The binder covers a patch of helices and loops on the acyl carrier protein MmaB from Mycobacterium marinum, where a serine and several hydrophobic side chains lie near a charged loop. The binder is a nanobody, numbered sequentially along its chain. Every structure and every effect on binding described here comes from computation, not from experiment.

Target sequence: MADPVRQRILLAVCDVLYIDETDLIDGDATDLRDLGLDSVRFVLLMKRLGVDRESELPSRLAENLSIEGWVSELSQSELESPT

Starting nanobody: QLQLVETGGGLVKPGGSLRLSCVVSGFKINVYVMAWVRQAPGKELEWVSTIDGITGNTYYEDSVRGRFTISTDNAKNTLYLQMSSLKPEDTAVYYCARSDSLDGSDLGALDPWGQGTQVTVSS

Predicted complex (target, then binder):
């Protein structure tokens, strides 16, 4: 079964950055800045992922701007699942 | 709970310099677009400069390019505007704000923003 946290992050990233999974040349470790991530798109991703912009979580996500890093942080923080 | 506090304004002669500071609490500036905007008496709000916290890219309104420098100190969660070669037309209340755009195209979406600091450039 696919990891639902990873799937949410992957879908949001692909949609906001206009990429697909094949653009992730280092897989989940791909630096999203190489794929066009900036602060405007970071905020859009936080909104899609339900991340409170006034918490410490955005700063922790910025420590590793990759799907792998975000899966690690958001799995610990228990994302709200809006499915 | 969110608070942006601008300091460093004052009275300065034409050609002088000032450094504005904006201390932010309630969120970390290092992942956001942060902006300086200003409002002169009787005029509309005007975008001055932005910095992208993730890329480090900076952007300036044409009339201040080459005279003003935006920067951050992420350890102090503080935004700066170094102003030099000041002109009377730079007289305004200067605000720092969190922005959703890099170029001032959406001034109505600044949230939060501070109380402002007065800059007066006069002989």
């Amino acid at each position: 079964m696919a990891d639902p946290v990873r799937q949410r992050i992957l879908l949001a990233v692909c949609d906001v950055l206009y990429i697909d999974e094949t653009d992730l040349i280092d897989g989940d470790a791909t630096d999203l800045r190489d794929l066009g991530l900036d602060s405007v798109r970071f905020v859009l991703l936080m909104k899609r992922l339900g991340v409170d912009r006034e918490s410490e979580l955005p700063s922790r996500l910025a420590e590793n701007l990759s799907i792998e890093g975000w899966v690690s942080e958001l799995s610990q923080s228990e994302l709200e699942s809006p499915t | 709970q969110l608070q942006l506090v601008e300091t460093g304004g004052g009275l300065v002669k034409p050609g002088g310099s000032l450094r504005l500071s904006c201390v932010v609490s309630g969120f970390k500036i290092n992942v956001y677009v942060m902006a300086w905007v200003r409002q002169a008496p009787g005029k509309e709000l005007e975008w001055v400069s932005t910095i992208d916290g993730i890329t480090g890219n900076t952007y300036y309104e044409d009339s201040v390019r080459g005279r003003f420098t935006i920067s951050t100190d992420n350890a102090k969660n503080t935004l700066y505007l170094q102003m030099s070669s000041l002109k009377p037309e730079d007289t305004a209340v200067y605000y720092c704000a969190r922005s959703d755009s890099l170029d001032g195209s959406d001034l109505g979406a600044l949230d939060p923003w501070g109380q402002g600091t007065q800059v007066t450039v006069s002989s």

At the start, the binder's Val31 in CDR1 and Asp52, Gly53 and Ile54 in CDR2 hydrogen-bond to target Ser39. In CDR3, Arg98 forms a salt bridge with target Glu54, and Leu102 rests against target Val40. Each trial is compared with the parent sequence, the best design up to that point. Residues belong to the binder unless marked as the target's.

Trial 1. What happens to binding if we go with Y32H/G53N?

Result: It is predicted to improve. In CDR1, Tyr32 lies against target Val43, whereas the smaller His32 lies against target Arg53. In CDR2, Asn53 keeps glycine's backbone hydrogen bond to target Ser39. Phe27, Val31 and Ile54 gain contacts with target Glu54, Pro58 and Leu65, respectively, suggesting that both loops settle more closely. Neither substitution can be credited alone, and both enter the parent sequence.

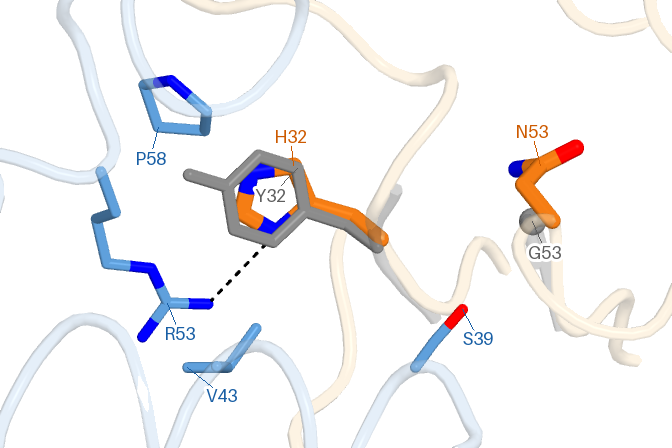
Y32H/G53N beside target Ser39, Val43, Arg53 and Pro58, with old side chains gray, new ones orange and target residues blue. Only one of the repeated predictions is pictured each time, with dashes for its possible hydrogen bonds; the text counts only contacts that most of the models share.

Trial 2. What's the verdict on H32Q/D52L?

Result: Unfavorable, with much weaker predicted binding. The variant cannot be placed reliably on the target. In the parent sequence, His32 touches target Arg53, and Asp52 hydrogen-bonds to both the backbone and side chain of target Ser39. Leucine removes a like-charge pairing with target Asp38, but its side chain cannot make those bonds, which may matter more.

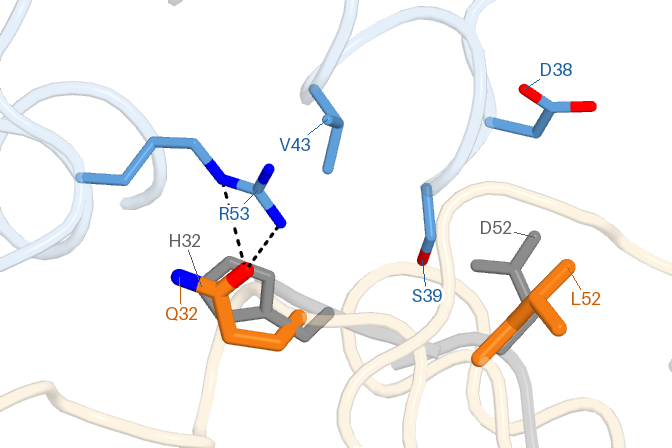
H32Q/D52L with target Asp38, Ser39, Val43 and Arg53.

Trial 3. Does V33I strengthen the binding of the nanobody to the target?

Result: No, modelled binding gets far weaker. Val33 in CDR1 sits against target Ser39. Isoleucine also reaches target Val40, but Phe27 loses its contact with target Glu54. The added bulk may shift the loop in a tight space, so a new contact need not mean a better fit.

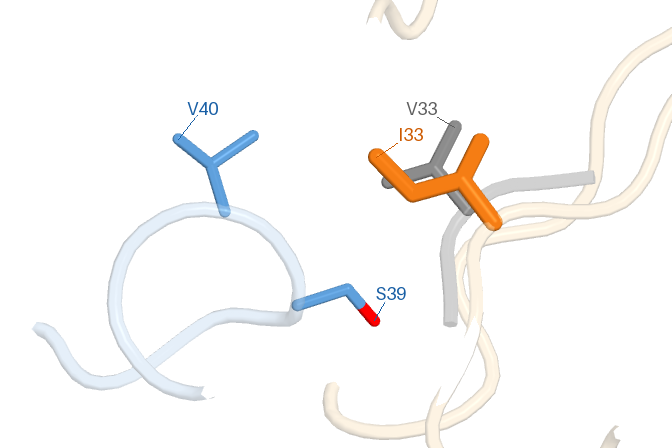
V33I with target Ser39 and Val40.

Trial 4. For binding to the target, is the G26Y/N53D variant an upgrade or a downgrade?

Result: A large predicted downgrade. Position 26 in CDR1 only grazes target Glu54, as glycine or tyrosine. Asp53 loses the backbone hydrogen bond to target Ser39, Asp52 comes against target Asp38, and framework Leu2 leaves target Glu54. Another negative charge near target Asp38 could unsettle CDR2, although the tyrosine may contribute.

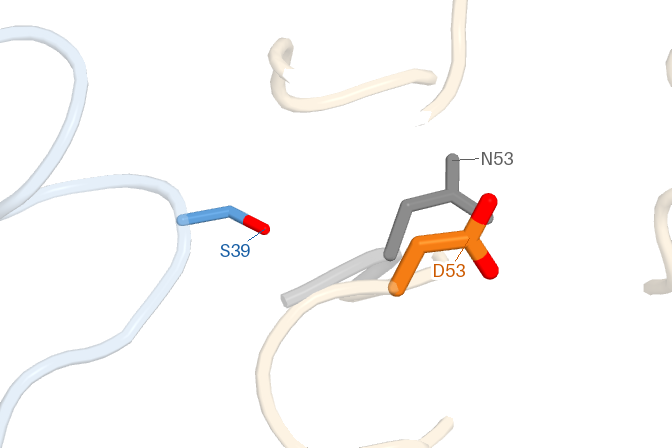
N53D with target Ser39.

Trial 5. What's the binding verdict on N53H/R98Y?

Result: Unfavorable: much weaker computed binding. His53 keeps the backbone bond to target Ser39 and adds another hydrogen bond to it, while Val33 and Leu102 gain contacts with target Val40 and Asp38, respectively. However, Tyr98 finds no lasting partner, and the salt bridges from Arg98 to target Glu54 and from Asp100 to target Arg53 disappear. Losing these CDR3 charge pairs plausibly outweighs the gains.

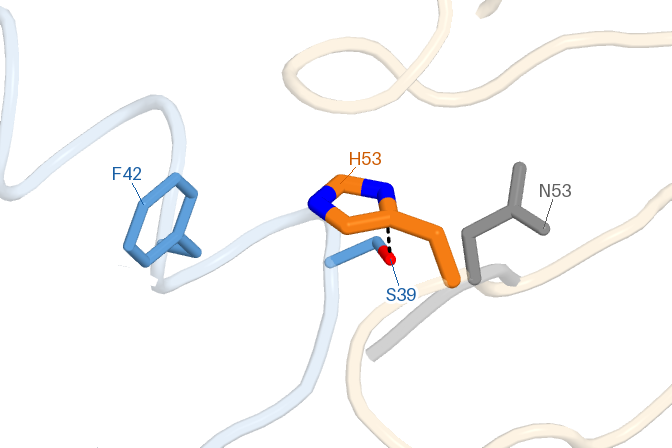
N53H with target Ser39 and Phe42.

Trial 6. What happens to binding with N30D/G108D?

Result: It improves in the prediction. Asp30 in CDR1 hydrogen-bonds to target Ser59, as Asn30 does, and position 108 in CDR3 has no consistent target contact before or after. A carboxylate may accept the serine's hydrogen bond more strongly, but the contacts do not establish the cause. Both substitutions join the parent sequence.

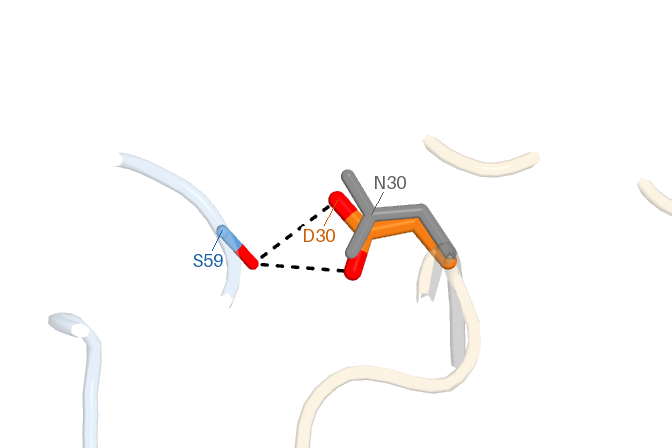
N30D with target Ser59.

Trial 7. What's the verdict on S105A?

Result: Favorable: predicted binding improves. Neither serine nor alanine at this CDR3 position stays in touch with the target, so the contacts offer no explanation. Removing the hydroxyl might alter the loop's preferred shape. Ala105 is carried into the parent sequence.

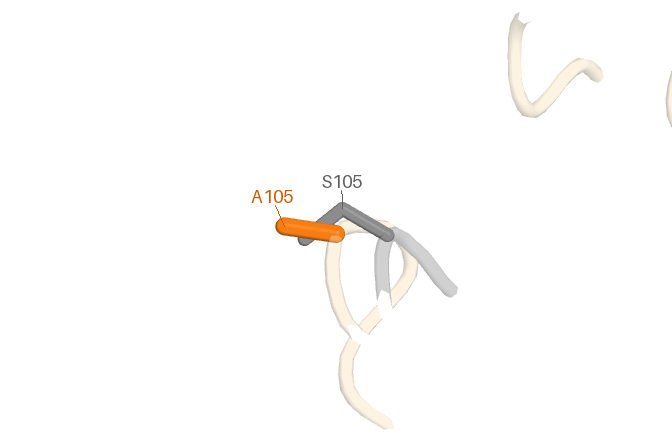
S105A, with no target residue near enough to be drawn.

Trial 8. Does D52G/R98K strengthen binding?

Result: No, binding is expected to be far weaker, and no dependable bound arrangement emerges. Glycine lacks the side chain with which Asp52 engages target Ser39. Lysine retains the charge of Arg98, but its shorter reach and different geometry may not reproduce the salt bridge to target Glu54. The two effects cannot be separated.

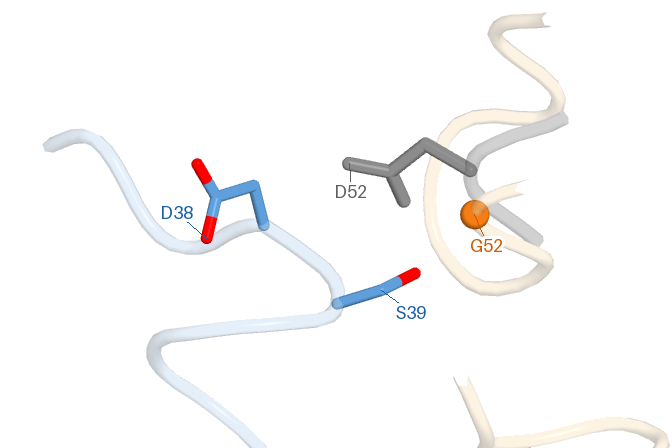
D52G with target Asp38 and Ser39.

Trial 9. Is the H32Y/L102I variant an upgrade or a downgrade for binding?

Result: A large downgrade, as modelled. Restoring Tyr32 exchanges histidine's packing against target Arg53 for a hydrogen bond to that residue's backbone and contact with target Val43. In CDR3, Ile102 only brushes target Val40, where leucine sits firmly. Isoleucine branches nearer the backbone and may reach less well, though either substitution could drive the loss.

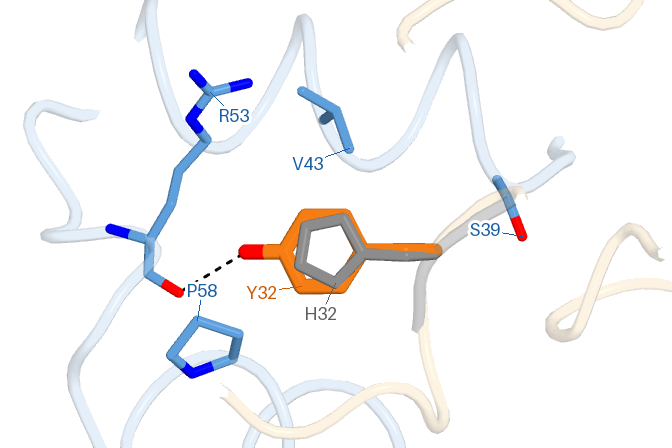
H32Y with target Ser39, Val43, Arg53 and Pro58.

Trial 10. What's the binding verdict on G26H/I54H?

Result: Unfavorable: far weaker predicted binding, with no trustworthy placement on the target. In the parent sequence, Gly26 merely skims target Glu54, but Ile54 nestles among target Arg33, Leu37, Asp38, Ser39, Phe42 and Leu65. A flat, polar histidine probably suits this partly hydrophobic pocket poorly. Replacing the flexible Gly26 could also strain CDR1.

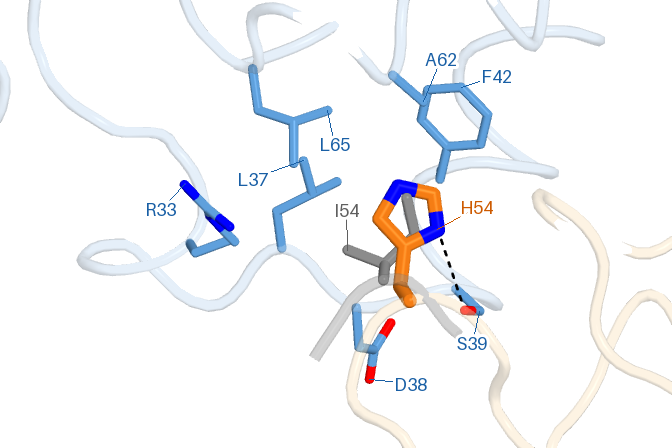
I54H with target Arg33, Leu37, Asp38, Ser39, Phe42, Ala62 and Leu65.

Trial 11. What happens to binding if we go with F27Y/R98Y?

Result: Computed binding gets weaker. Tyr27 in CDR1 keeps the contact with target Glu54 and adds target Arg53, Tyr98 hydrogen-bonds to that arginine, and Lys28 gains a salt bridge to target Glu56. Yet target Glu54 loses its partners Arg98 and Leu2, and target Arg53 loses His32 and Asp100. As in trial 5, tyrosine at 98 accompanies the loss of the CDR3 salt bridges, which the new contacts apparently do not repay.

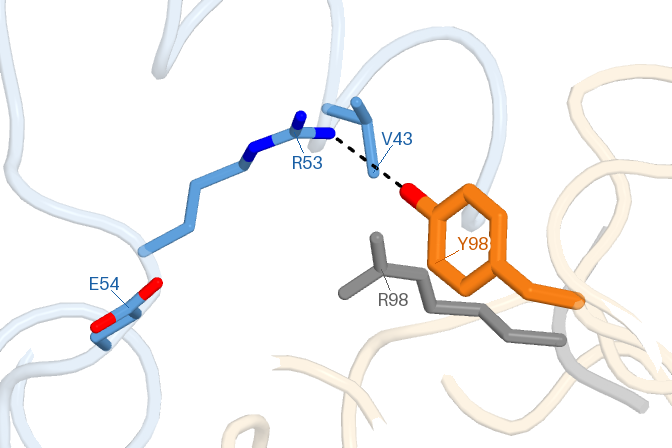
R98Y with target Val43, Arg53 and Glu54.

Trial 12. What's the verdict on G26N/V33Y?

Result: Unfavorable, with a steep fall in predicted binding. The variant's position on the target is uncertain, so its contacts are unknown. In the parent sequence, Gly26 lightly touches target Glu54, and Val33 lightly touches target Ser39 and Val40. Since even isoleucine is costly at 33, a tyrosine ring probably crowds the site, whatever Asn26 contributes.

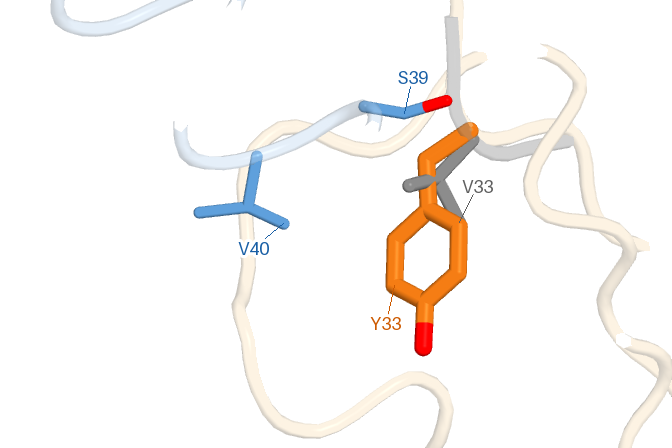
V33Y with target Ser39 and Val40.

Trial 13. Does V33F/T55L strengthen binding to the target?

Result: No, it is predicted to weaken greatly, and the complex cannot be modelled with confidence. Phenylalanine again puts a ring where Val33 approaches target Ser39 and Val40. In CDR2, Thr55 lies against target Asp38, and a larger, nonpolar leucine may be a poor neighbor for that carboxylate. Either change could be responsible.

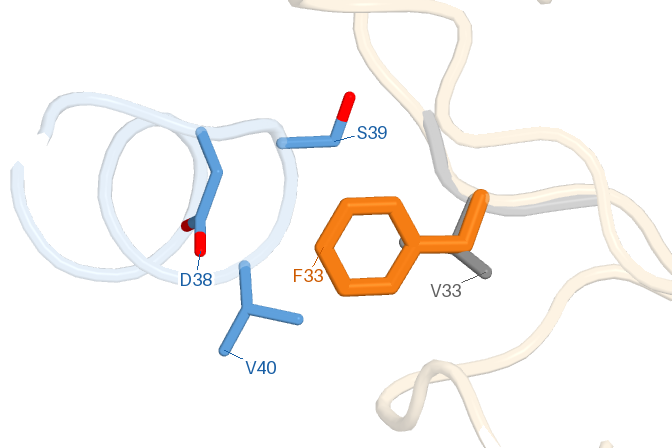
V33F, laid onto the parent sequence's pose, with target Asp38, Ser39 and Val40.

Trial 14. For binding, is K28S/H32Y an upgrade or a downgrade?

Result: A large computed downgrade. Lys28 in CDR1 only skirts target Ser55, Glu56 and Ser59, whereas Ser28 hydrogen-bonds to the last of these. Tyr32 contacts target Val43 and Met46 in addition to histidine's partner, target Arg53, and bonds to that arginine's backbone. These richer contacts do not explain the loss, though removing a positive charge near target Glu56 may play a part.

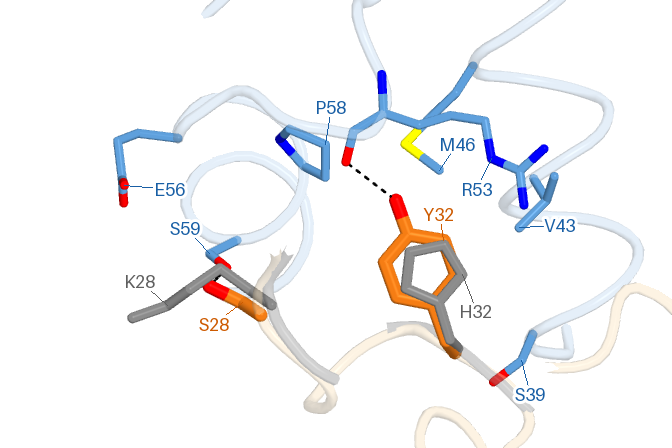
K28S/H32Y with target Ser39, Val43, Met46, Arg53, Glu56, Pro58 and Ser59.

Trial 15. What's the binding verdict on F27R/S101N?

Result: Unfavorable: much weaker modelled binding. Like phenylalanine, Arg27 lies against target Glu54, and it adds a hydrogen bond to that residue's backbone and a contact with target Ser55. Position 101 in CDR3 hardly reaches target Val40 in either form. Meanwhile Leu2 leaves target Glu54, His32 leaves target Arg53, and Val31 loses its backbone bond to target Ser39, suggesting that CDR1 is displaced.

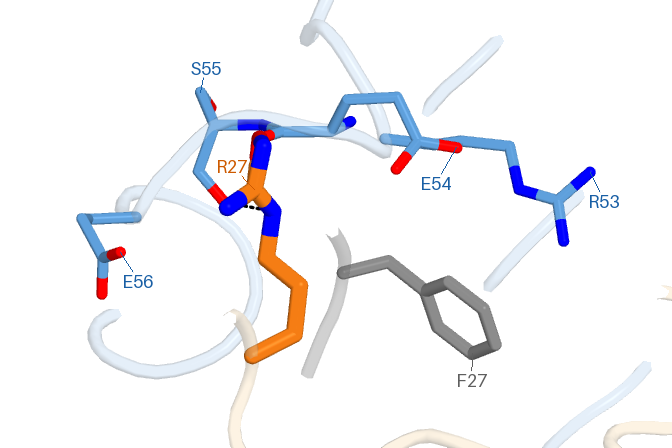
F27R with target Arg53, Glu54, Ser55 and Glu56.

Trial 16. What happens to binding with K28A/V33L?

Result: It is expected to get far weaker. Of lysine's light contacts, Ala28 retains only the one with target Ser59. Leu33 presses against target Ser39 and Val40 more than valine does, while His32 loses target Arg53. This echoes trial 3, where extra bulk at 33 also comes with a lost CDR1 contact, although here the missing lysine may matter too.

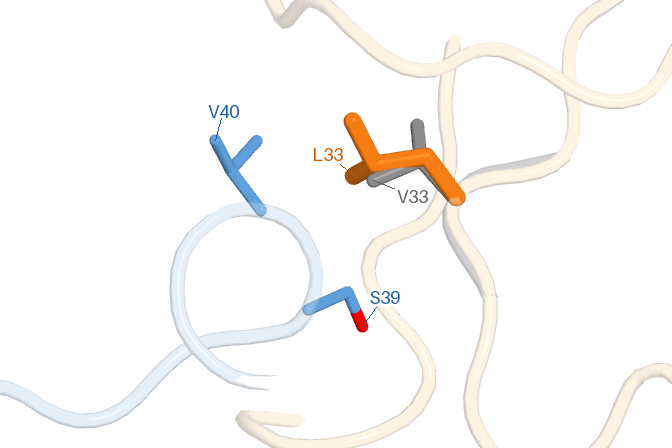
V33L with target Ser39 and Val40.

The best design overall is the one from trial 7, carrying N30D/Y32H/G53N/S105A/G108D. It is predicted to bind far better than the starting nanobody, and its interface is modelled with confidence.

Final sequence: QLQLVETGGGLVKPGGSLRLSCVVSGFKIDVHVMAWVRQAPGKELEWVSTIDNITGNTYYEDSVRGRFTISTDNAKNTLYLQMSSLKPEDTAVYYCARSDSLDGADLDALDPWGQGTQVTVSS

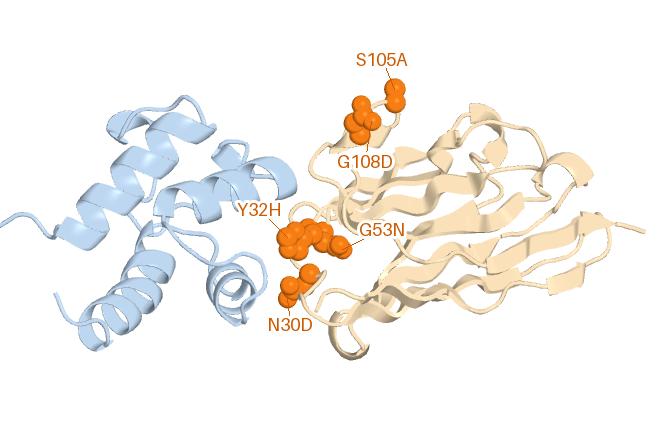
The whole final complex, with the target pale blue, the binder pale orange and the side chains that differ from the start as orange spheres.

The predictions favor a binder that surrounds target Ser39 with hydrogen bonds, from the side chain of Asp52 and the backbones of Val31, Asn53 and Ile54. Nearby, they favor aliphatic side chains: Ile54 against target Leu37, Phe42 and Leu65, Val31 against target Phe42 and Pro58, and Leu102 against target Val40. The small, polar Thr55 meets target Asp38, and Asp30 offers a hydrogen-bond acceptor to target Ser59. The charged loop appears to want complementary charges backed by packing, with Arg98, Phe27 and Leu2 at target Glu54, and Asp100 and His32 at target Arg53. Away from the contacts, alanine is preferred to serine at 105.

The clearest thing to avoid is a side chain larger than valine at 33. On the less direct evidence of paired substitutions, the predictions also disfavor replacing Gly26, Phe27, Lys28, Asp52, Ile54 or Arg98, restoring tyrosine at 32, or adding a negative charge at 53. Throughout, they favor preserving the hydrogen bonds to target Ser39 and the CDR3 salt bridges over gaining new contacts at their expense.